The starting design is an antibody Fv modelled against a WbqC family protein from a Paludibacteraceae bacterium, where it lies across helices and a neighbouring loop.

Target: MMTGSVAYFSSAYLAPVAYWKAFLACKEACLDLNEHYVKQTYRNRCRIMTANGVMDLAVPVLRTGKAAMRDVRVSYTVDWQKQHWRAIEAAYNSTPFFEYYRDDFEPIYSKRETFLVDINCRLAEVVTDLLQIDKRMSLIPEYKAEFQDGELDLRSLFSPKKVSEESAQTYYQVFSDRFGFVPNLSIVDLLFNMGPESIFVLMPNLLK

Starting design: VH: QVQLQQSRAELARPGASVKMSCKASGYDITRYGMQWVKQRPGQALEWIGYINALIGDQKNNQKFKDKATLTADKSSSTAYMQLSSLTSDDSAVYYCARMRRRNDYWGQGTTLTVSS VL: DIVLTQSPAILSVTPGDSVSLSCRASQSVLTLLHWYQQRSHESPRLLITYADTLQSGIPSRFSGNGSGTDFTLNINSVETEDFGMYFCQQSVSYPITFGGGTKLEIK

Predicted complex (target, then binder):
Amino acid sequence: MMTGSVAYFSSAYLAPVAYWKAFLACKEACLDLNEHYVKQTYRNRCRIMTANGVMDLAVPVLRTGKAAMRDVRVSYTVDWQKQHWRAIEAAYNSTPFFEYYRDDFEPIYSKRETFLVDINCRLAEVVTDLLQIDKRMSLIPEYKAEFQDGELDLRSLFSPKKVSEESAQTYYQVFSDRFGFVPNLSIVDLLFNMGPESIFVLMPNLLK
Amino acid sequence: QVQLQQSRAELARPGASVKMSCKASGYDITRYGMQWVKQRPGQALEWIGYINALIGDQKNNQKFKDKATLTADKSSSTAYMQLSSLTSDDSAVYYCARMRRRNDYWGQGTTLTVSS
Amino acid sequence: DIVLTQSPAILSVTPGDSVSLSCRASQSVLTLLHWYQQRSHESPRLLITYADTLQSGIPSRFSGNGSGTDFTLNINSVETEDFGMYFCQQSVSYPITFGGGTKLEIK
């Protein structure tokens, strides 16, 4: 059903594998930066796999009440950029592709951005380029309040609180000997473990 | 070192076709997309499209969908662009560029002259 | 298509001057705006990604700023090798588009 649909997405921080699969599967993807920010979602957080198990990384944000996503400001009272980068480096340094991709990600963790969506979109573009994805999300001009037939609201679908049901395709994970395969982690888990072949996990119908 | 070596200048008649090459060295052509860009004298750069050499998919600017065909050969590390049904408006310098952190490496350009 | 309008078209300066080049987008491109230099008879060269991130190997006299629709490339204390064309590029949507360019020339 998703392949024929126009799907609507939230901006997400290093979005999970399932988010990327939905993005690639839909007919047209729209990014809604005008929706309200929702706490404790993938809008400002992601999950990575470390030697000690799954770890949450959350970008701290300033209190802005009912702010639109495009207006959410990042807090720098904690040096989260250093903390996140060190955690990512420690988690993925031994994977096959971290060495080749680290220089593409590291600059984003050394420069302060004012708005959360700018961080999210820069990271998403890095992932898109490294995976050679030829699709872009369309920025919609206004909050999408109503949905018609053939339109999918995915802005609340990808939540850290939801139990994974997408244990479909496995891929190499450096810590799977200790933890088994852990599905639906951040896209960087797939990217650093599988490199260019990540696209075949995201779009399995491309396999030859 | 990363290097993109483009084929020699081309001279063609209207109505003909030409196939240009862009040979990559110093990296695996399947890891990063390859873009193609047109530049006429005194005019802005125009994005033609890109090729994903790993899976063979291309994305073309609609303006060029019937004009340009993008392909790649993994074994020779070479990307190709074929321009068909040439007209004088196709006279330009054509560049290939690697897409990693945007277009970080460019070929030297191939000049195409279409004259009757 | 997203139109990028650069100004001025021509900027004549003396080495040592500091200059600012403008790029304005017809709609928001967030911070997905990039700057290139092209010297006479050369291929383009990437200077700045994501509005303000200096590409490795580019001198620190280059800097960029902006977001949304208005962007600036700054060159502090222009050197003789800096003369040439400068253009911006957006990557937020297809087709990818470039600005018309600003020619930086010696006064």

All structures and binding effects here are computed predictions, not experimental findings. H: and L: mark the antibody's heavy and light chains, each numbered sequentially, and unprefixed residues belong to the target.

In CDR-H3, H:R100, H:R101 and H:R102 face the acidic D104, E125 and D129. CDR-H1 and CDR-H2 meet the loop around Q132, with H:L54 and H:I55 resting on F200. The light chain sets L:D52 against K111 and R122, and L:L30 against the hydrophobic L33, C121 and L139.

## Design 1: L:T53E and L:S91T

What do L:T53E in CDR-L2 and L:S91T in CDR-L3 do? Together they are predicted to stabilize the complex. The glutamate turns a glancing contact with R122 into a salt bridge, while L:T91 keeps serine's hydrogen bond to E125 and adds a backbone bond to R136. Either change could be responsible, and both enter the baseline, the best design so far.

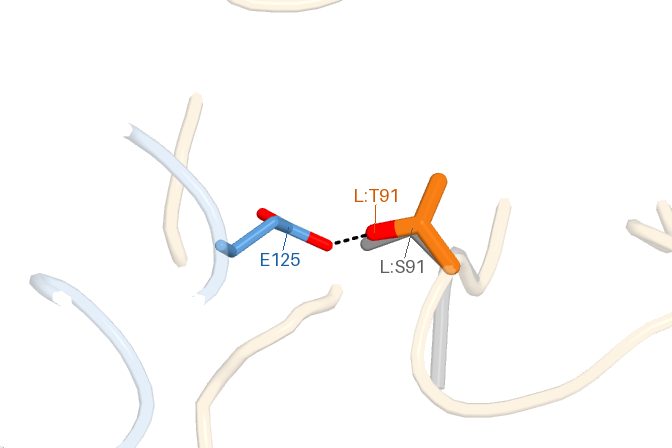
L:S91T beside E125, with the old side chain gray, the new one orange and the target blue. The close-ups each come from a single predicted structure, whose polar contacts are dashed; only those that persist from model to model count as bonds in the text.

## Design 2: H:R102H

How does CDR-H3 respond to H:R102H? The design is predicted to bind much more weakly. Arginine forms salt bridges with E125 and D129, whereas the shorter, mostly neutral histidine finds no steady partner. H:R101 picks up contacts there, apparently without compensating, and the baseline stays.

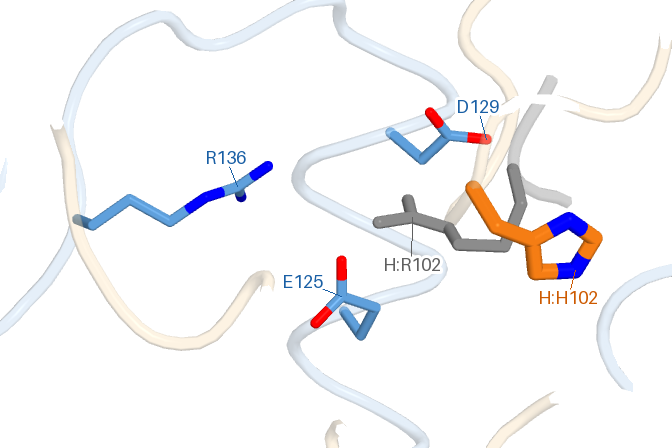
H:R102H with the target's E125, D129 and R136.

## Design 3: H:I55F and L:T91E

What about H:I55F in CDR-H2 with L:T91E? The pair is predicted to be strongly deleterious and is dropped. Phenylalanine lies against M203 instead of isoleucine's F200 and L206, and glutamate replaces threonine's hydrogen bonds with a salt bridge to R136. The pose shifts, perhaps because of the bulky ring or the acid introduced near E125.

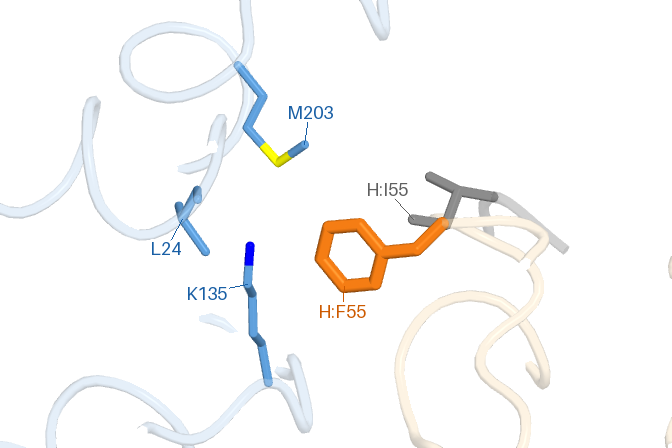
H:I55F with L24, K135 and M203, the old binder overlaid on the new pose.

## Design 4: H:G33A and H:M99K

What follows from H:G33A in CDR-H1 and H:M99K in CDR-H3? This design is predicted to bind more tightly and becomes the baseline. Glycine's backbone bond to Q132 gives way to alanine bonding with and resting on D134. Lysine gives up methionine's contact with D129 and only grazes D134. The antibody repositions, pairing H:R100 with D129 and H:I55 with I199, so the benefit may lie in the overall fit.

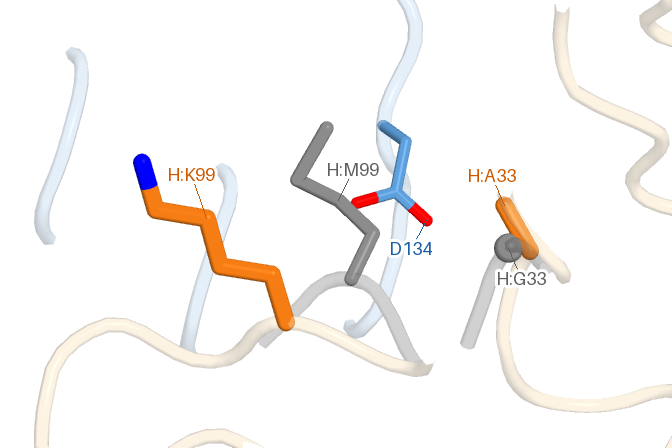
H:G33A and H:M99K near D134, the old binder overlaid on the new pose.

## Design 5: L:D52S

What happens with L:D52S in CDR-L2? It is predicted to destabilize the complex severely, so aspartate stays. Salt bridges to K111 and R122 are reduced to a hydrogen bond with K111, and the pose shifts. Negative charge probably helps hold the light chain on this basic patch.

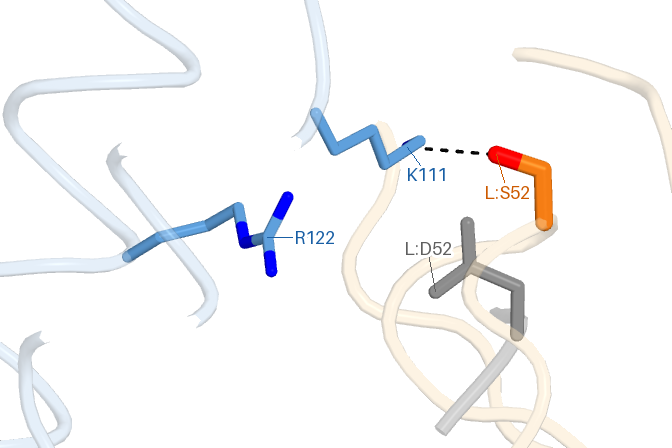
L:D52S with the target's K111 and R122.

## Design 6: H:Q35Y and L:L32Q

How do H:Q35Y in CDR-H1 and L:L32Q in CDR-L1 fare? The design is predicted to bind more weakly, and neither is kept. Tyrosine makes fuller contact with D134, but L:Q32 only brushes C121 and E125, where leucine sits snugly. That lost packing may outweigh the gain, though the effects are not separated.

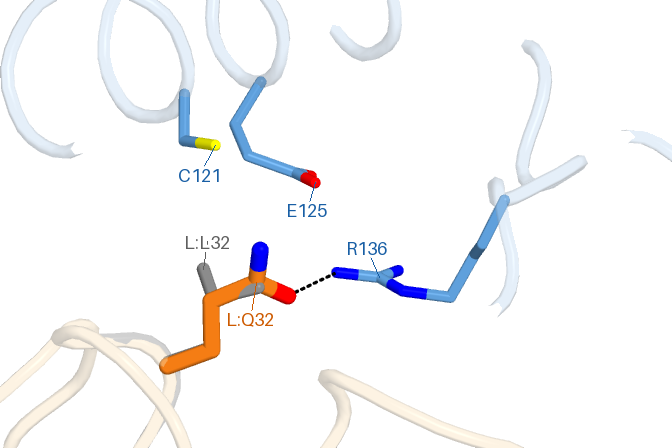
L:L32Q with C121, E125 and R136.

## Design 7: L:L30I and L:Y94F

What comes of two conservative changes, L:L30I in CDR-L1 and L:Y94F in CDR-L3? They are predicted to be highly deleterious and are discarded. Isoleucine retains L33 and adds C121 and L139. Phenylalanine lies along D134 to R136, but lacks a hydroxyl and loses tyrosine's hydrogen bond to the R136 backbone. That loss or isoleucine's different branching may explain a shift in pose that separates H:R100 from D129.

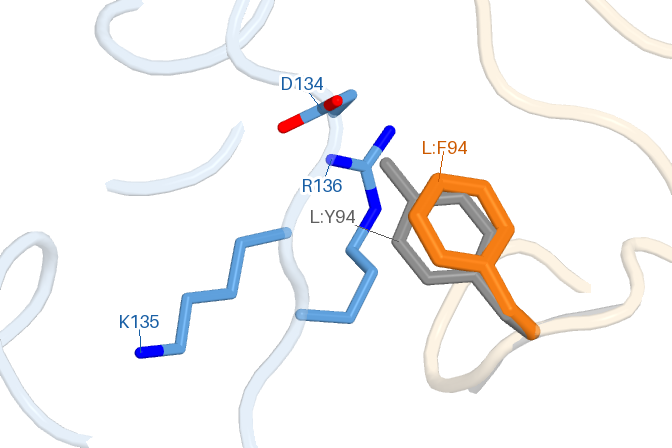
L:Y94F with D134, K135 and R136, the old binder overlaid on the new pose.

## Design 8: H:A33I and L:S28M

What if H:A33I is combined with L:S28M in CDR-L1? Binding is predicted to be much weaker, leaving the baseline unchanged. Methionine settles on L139, which serine hardly reaches, but isoleucine abandons alanine's contacts with D134 for Q132 as the antibody moves. A branched side chain may be too large for alanine's spot.

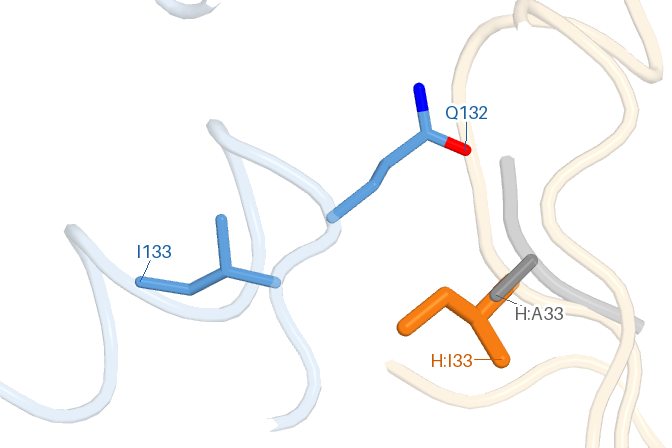
H:A33I with Q132 and I133, the old binder overlaid on the new pose.

## Design 9: L:L30A

What does L:L30A do alone? It is predicted to destabilize the complex greatly, and leucine is retained. Leucine rests on L33, while the alanine variant cannot be placed reliably on the target. This suggests that leucine's hydrophobic bulk anchors CDR-L1.

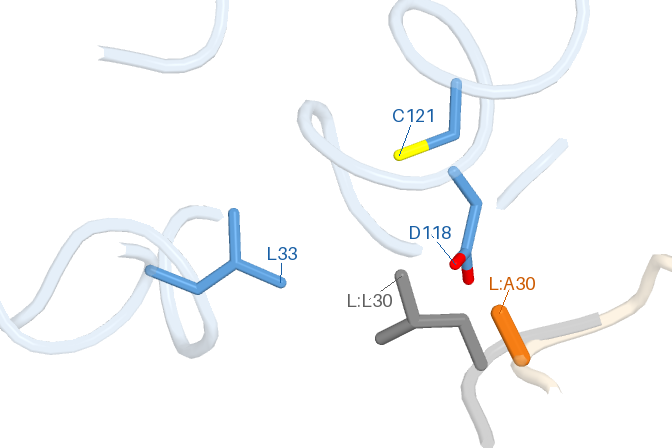
L:L30A with the target's L33, D118 and C121.

## Design 10: H:R101K

Does H:R101K in CDR-H3 make a difference? It is predicted to be neutral and is not adopted. Lysine loses arginine's packing against V126 and D129 but preserves the hydrogen bond to D129. That bond comes from the antibody's backbone, which may explain the tolerance.

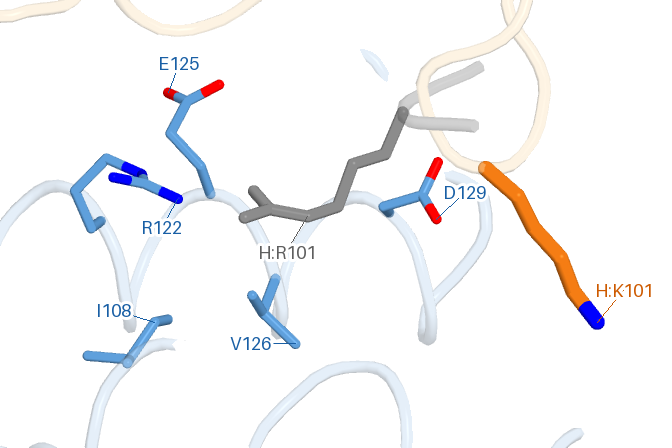
H:R101K with I108, R122, E125, V126 and D129.

## Design 11: H:N52Q

What is the effect of H:N52Q in CDR-H2? The change is predicted to be beneficial and joins the baseline. In the current pose asparagine only skims Q132, I133 and D134. Glutamine hydrogen-bonds to the Q132 backbone, presumably because an extra methylene brings the same amide group within reach.

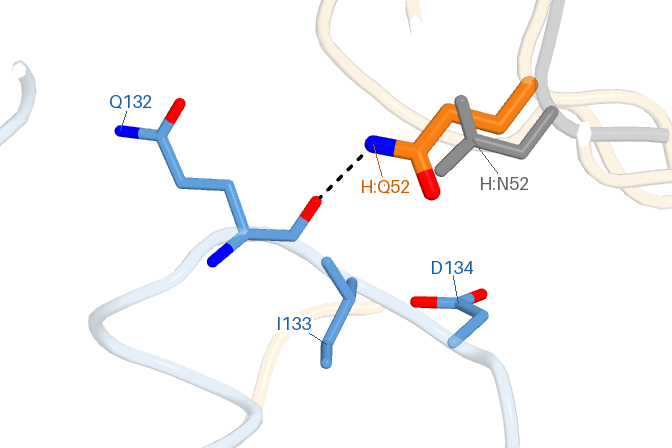
H:N52Q with Q132, I133 and D134.

## Design 12: H:Y50E and H:I55E

How does CDR-H2 take H:Y50E with H:I55E? The design is predicted to bind far more weakly and is set aside. In the baseline, tyrosine lies against D134 and isoleucine nestles among I133, I199, M203 and L206. With glutamates, no dependable pose emerges. Repulsion from D134 and burial of charge in a hydrophobic patch are both plausible causes.

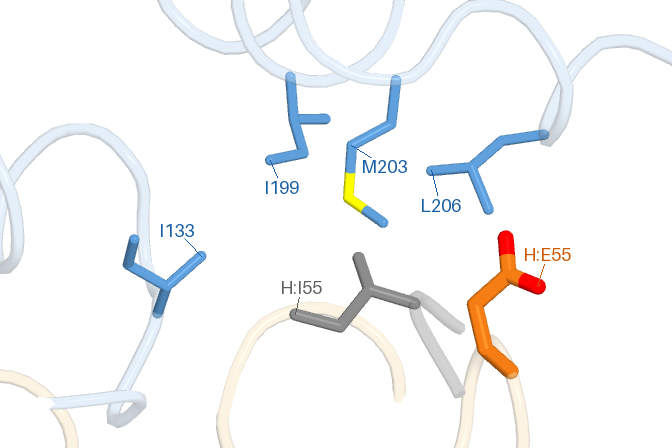
H:I55E with I133, I199, M203 and L206, the variant overlaid on the earlier pose.

## Design 13: H:R102K and L:L30E

Where do H:R102K and L:L30E lead? They are predicted to destabilize the complex sharply, and neither is kept. In the baseline, arginine now pairs with D104 and bonds to the D103 backbone, while leucine touches L33 and L139. The variant's placement is uncertain. Glutamate probably suits that greasy surface poorly, though lysine may also fail to reproduce arginine's bonds.

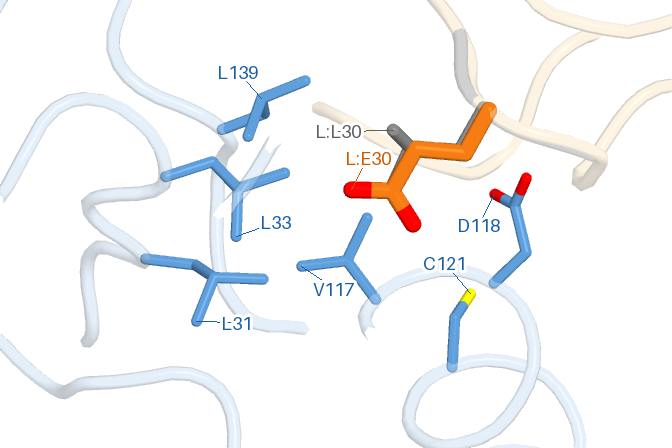
L:L30E with nearby L33, D118, C121 and L139, the variant overlaid on the earlier pose.

## Design 14: H:Y32K and H:R101F

What results from H:Y32K in CDR-H1 alongside H:R101F? The pair is predicted to be neutral, so the baseline stands. Lysine still touches Q132, without tyrosine's hydrogen bond. Phenylalanine reproduces arginine's packing on V126 and D129 and its backbone bond, suggesting that charge is dispensable there. H:R100 and H:R102 lose salt bridges, and the contacts do not explain why this costs so little.

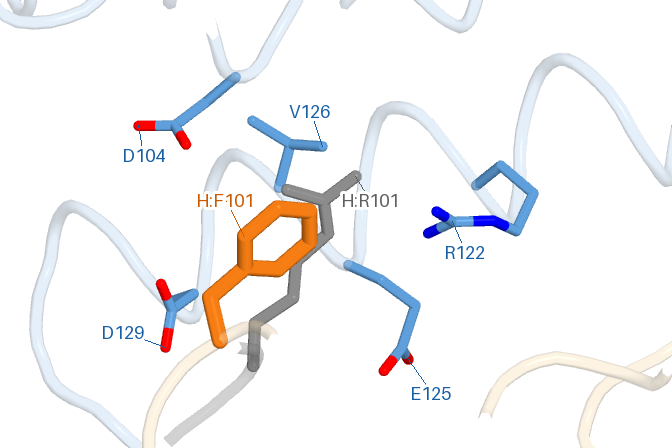
H:R101F with D104, R122, E125, V126 and D129.

## Design 15: L:S93Q

Does L:S93Q in CDR-L3 alter anything? Predicted binding is about the same, and serine stays. Its hydrogen bond to the L139 backbone is exchanged for glutamine's contact with S138, while H:L54 gains F200, apparently an even trade.

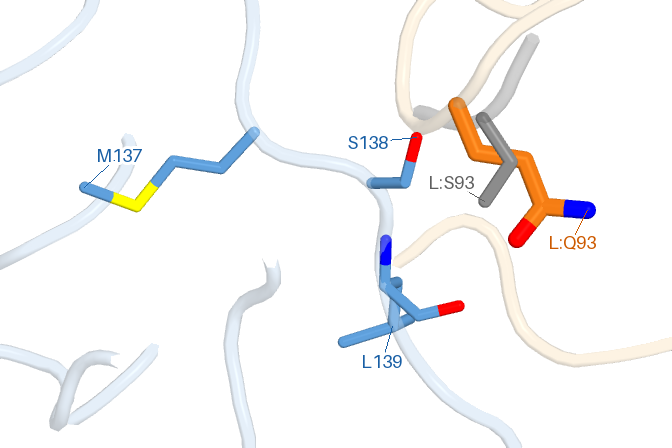
L:S93Q with M137, S138 and L139.

## Design 16: L:T31E and L:Y50V

How do L:T31E in CDR-L1 and L:Y50V in CDR-L2 play out? The design is predicted to bind more tightly, and both are kept. Glutamate forms a salt bridge with R122, which threonine merely touches, although it sits near the acidic E113 and D118. Valine sheds tyrosine's contacts with E125, keeps the backbone bond to R122 and packs against that arginine. Closer engagement of R122 plausibly outweighs the repulsion, but neither change is tested alone.

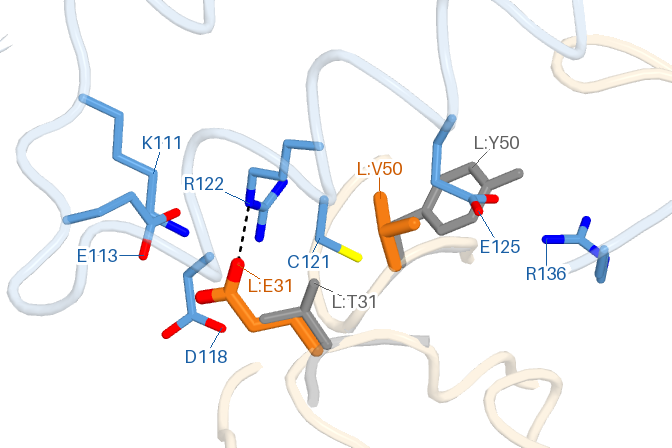
L:T31E and L:Y50V with nearby E113, D118, R122 and E125.

## The resulting antibody

Design 16 is the best overall and is predicted to bind much more tightly than the start. It carries H:G33A, H:N52Q, H:M99K, L:T31E, L:Y50V, L:T53E and L:S91T.

Final design: VH: QVQLQQSRAELARPGASVKMSCKASGYDITRYAMQWVKQRPGQALEWIGYIQALIGDQKNNQKFKDKATLTADKSSSTAYMQLSSLTSDDSAVYYCARKRRRNDYWGQGTTLTVSS VL: DIVLTQSPAILSVTPGDSVSLSCRASQSVLELLHWYQQRSHESPRLLITVADELQSGIPSRFSGNGSGTDFTLNINSVETEDFGMYFCQQTVSYPITFGGGTKLEIK

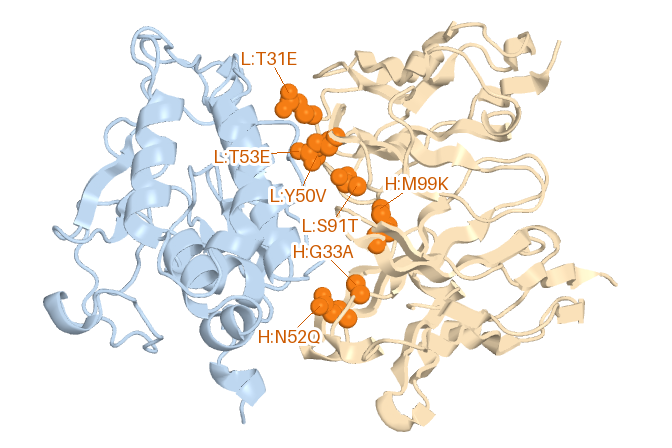
The final complex, with the target pale blue, the antibody pale orange and the changed side chains as orange spheres.

## What this target wants

The predictions favor matching the target's charge patch by patch. Acidic L:E31, L:D52 and L:E53 surround R122, with L:D52 also reaching K111, while the CDR-H3 arginines meet D104 and D129. Single changes support L:D52 and H:R102 most clearly, whereas H:R101 tolerates replacements that keep its backbone bond.

They also favor hydrophobic anchors: L:L30 on L33 and L139 and, on the weaker evidence of paired changes, L:L32 on C121 and H:I55 among I133, I199, M203 and L206. Along the Q132 to R136 loop, the preferred arrangement has a small H:A33, an aromatic H:Y50, and H:Q52 and L:Y94 hydrogen-bonding to the target backbone.

The predictions argue against trimming L:L30, neutralizing L:D52 or replacing H:R102 with histidine. More tentatively, they discourage polar or charged residues at the hydrophobic anchors, extra bulk at H:A33 and removal of the L:Y94 hydroxyl.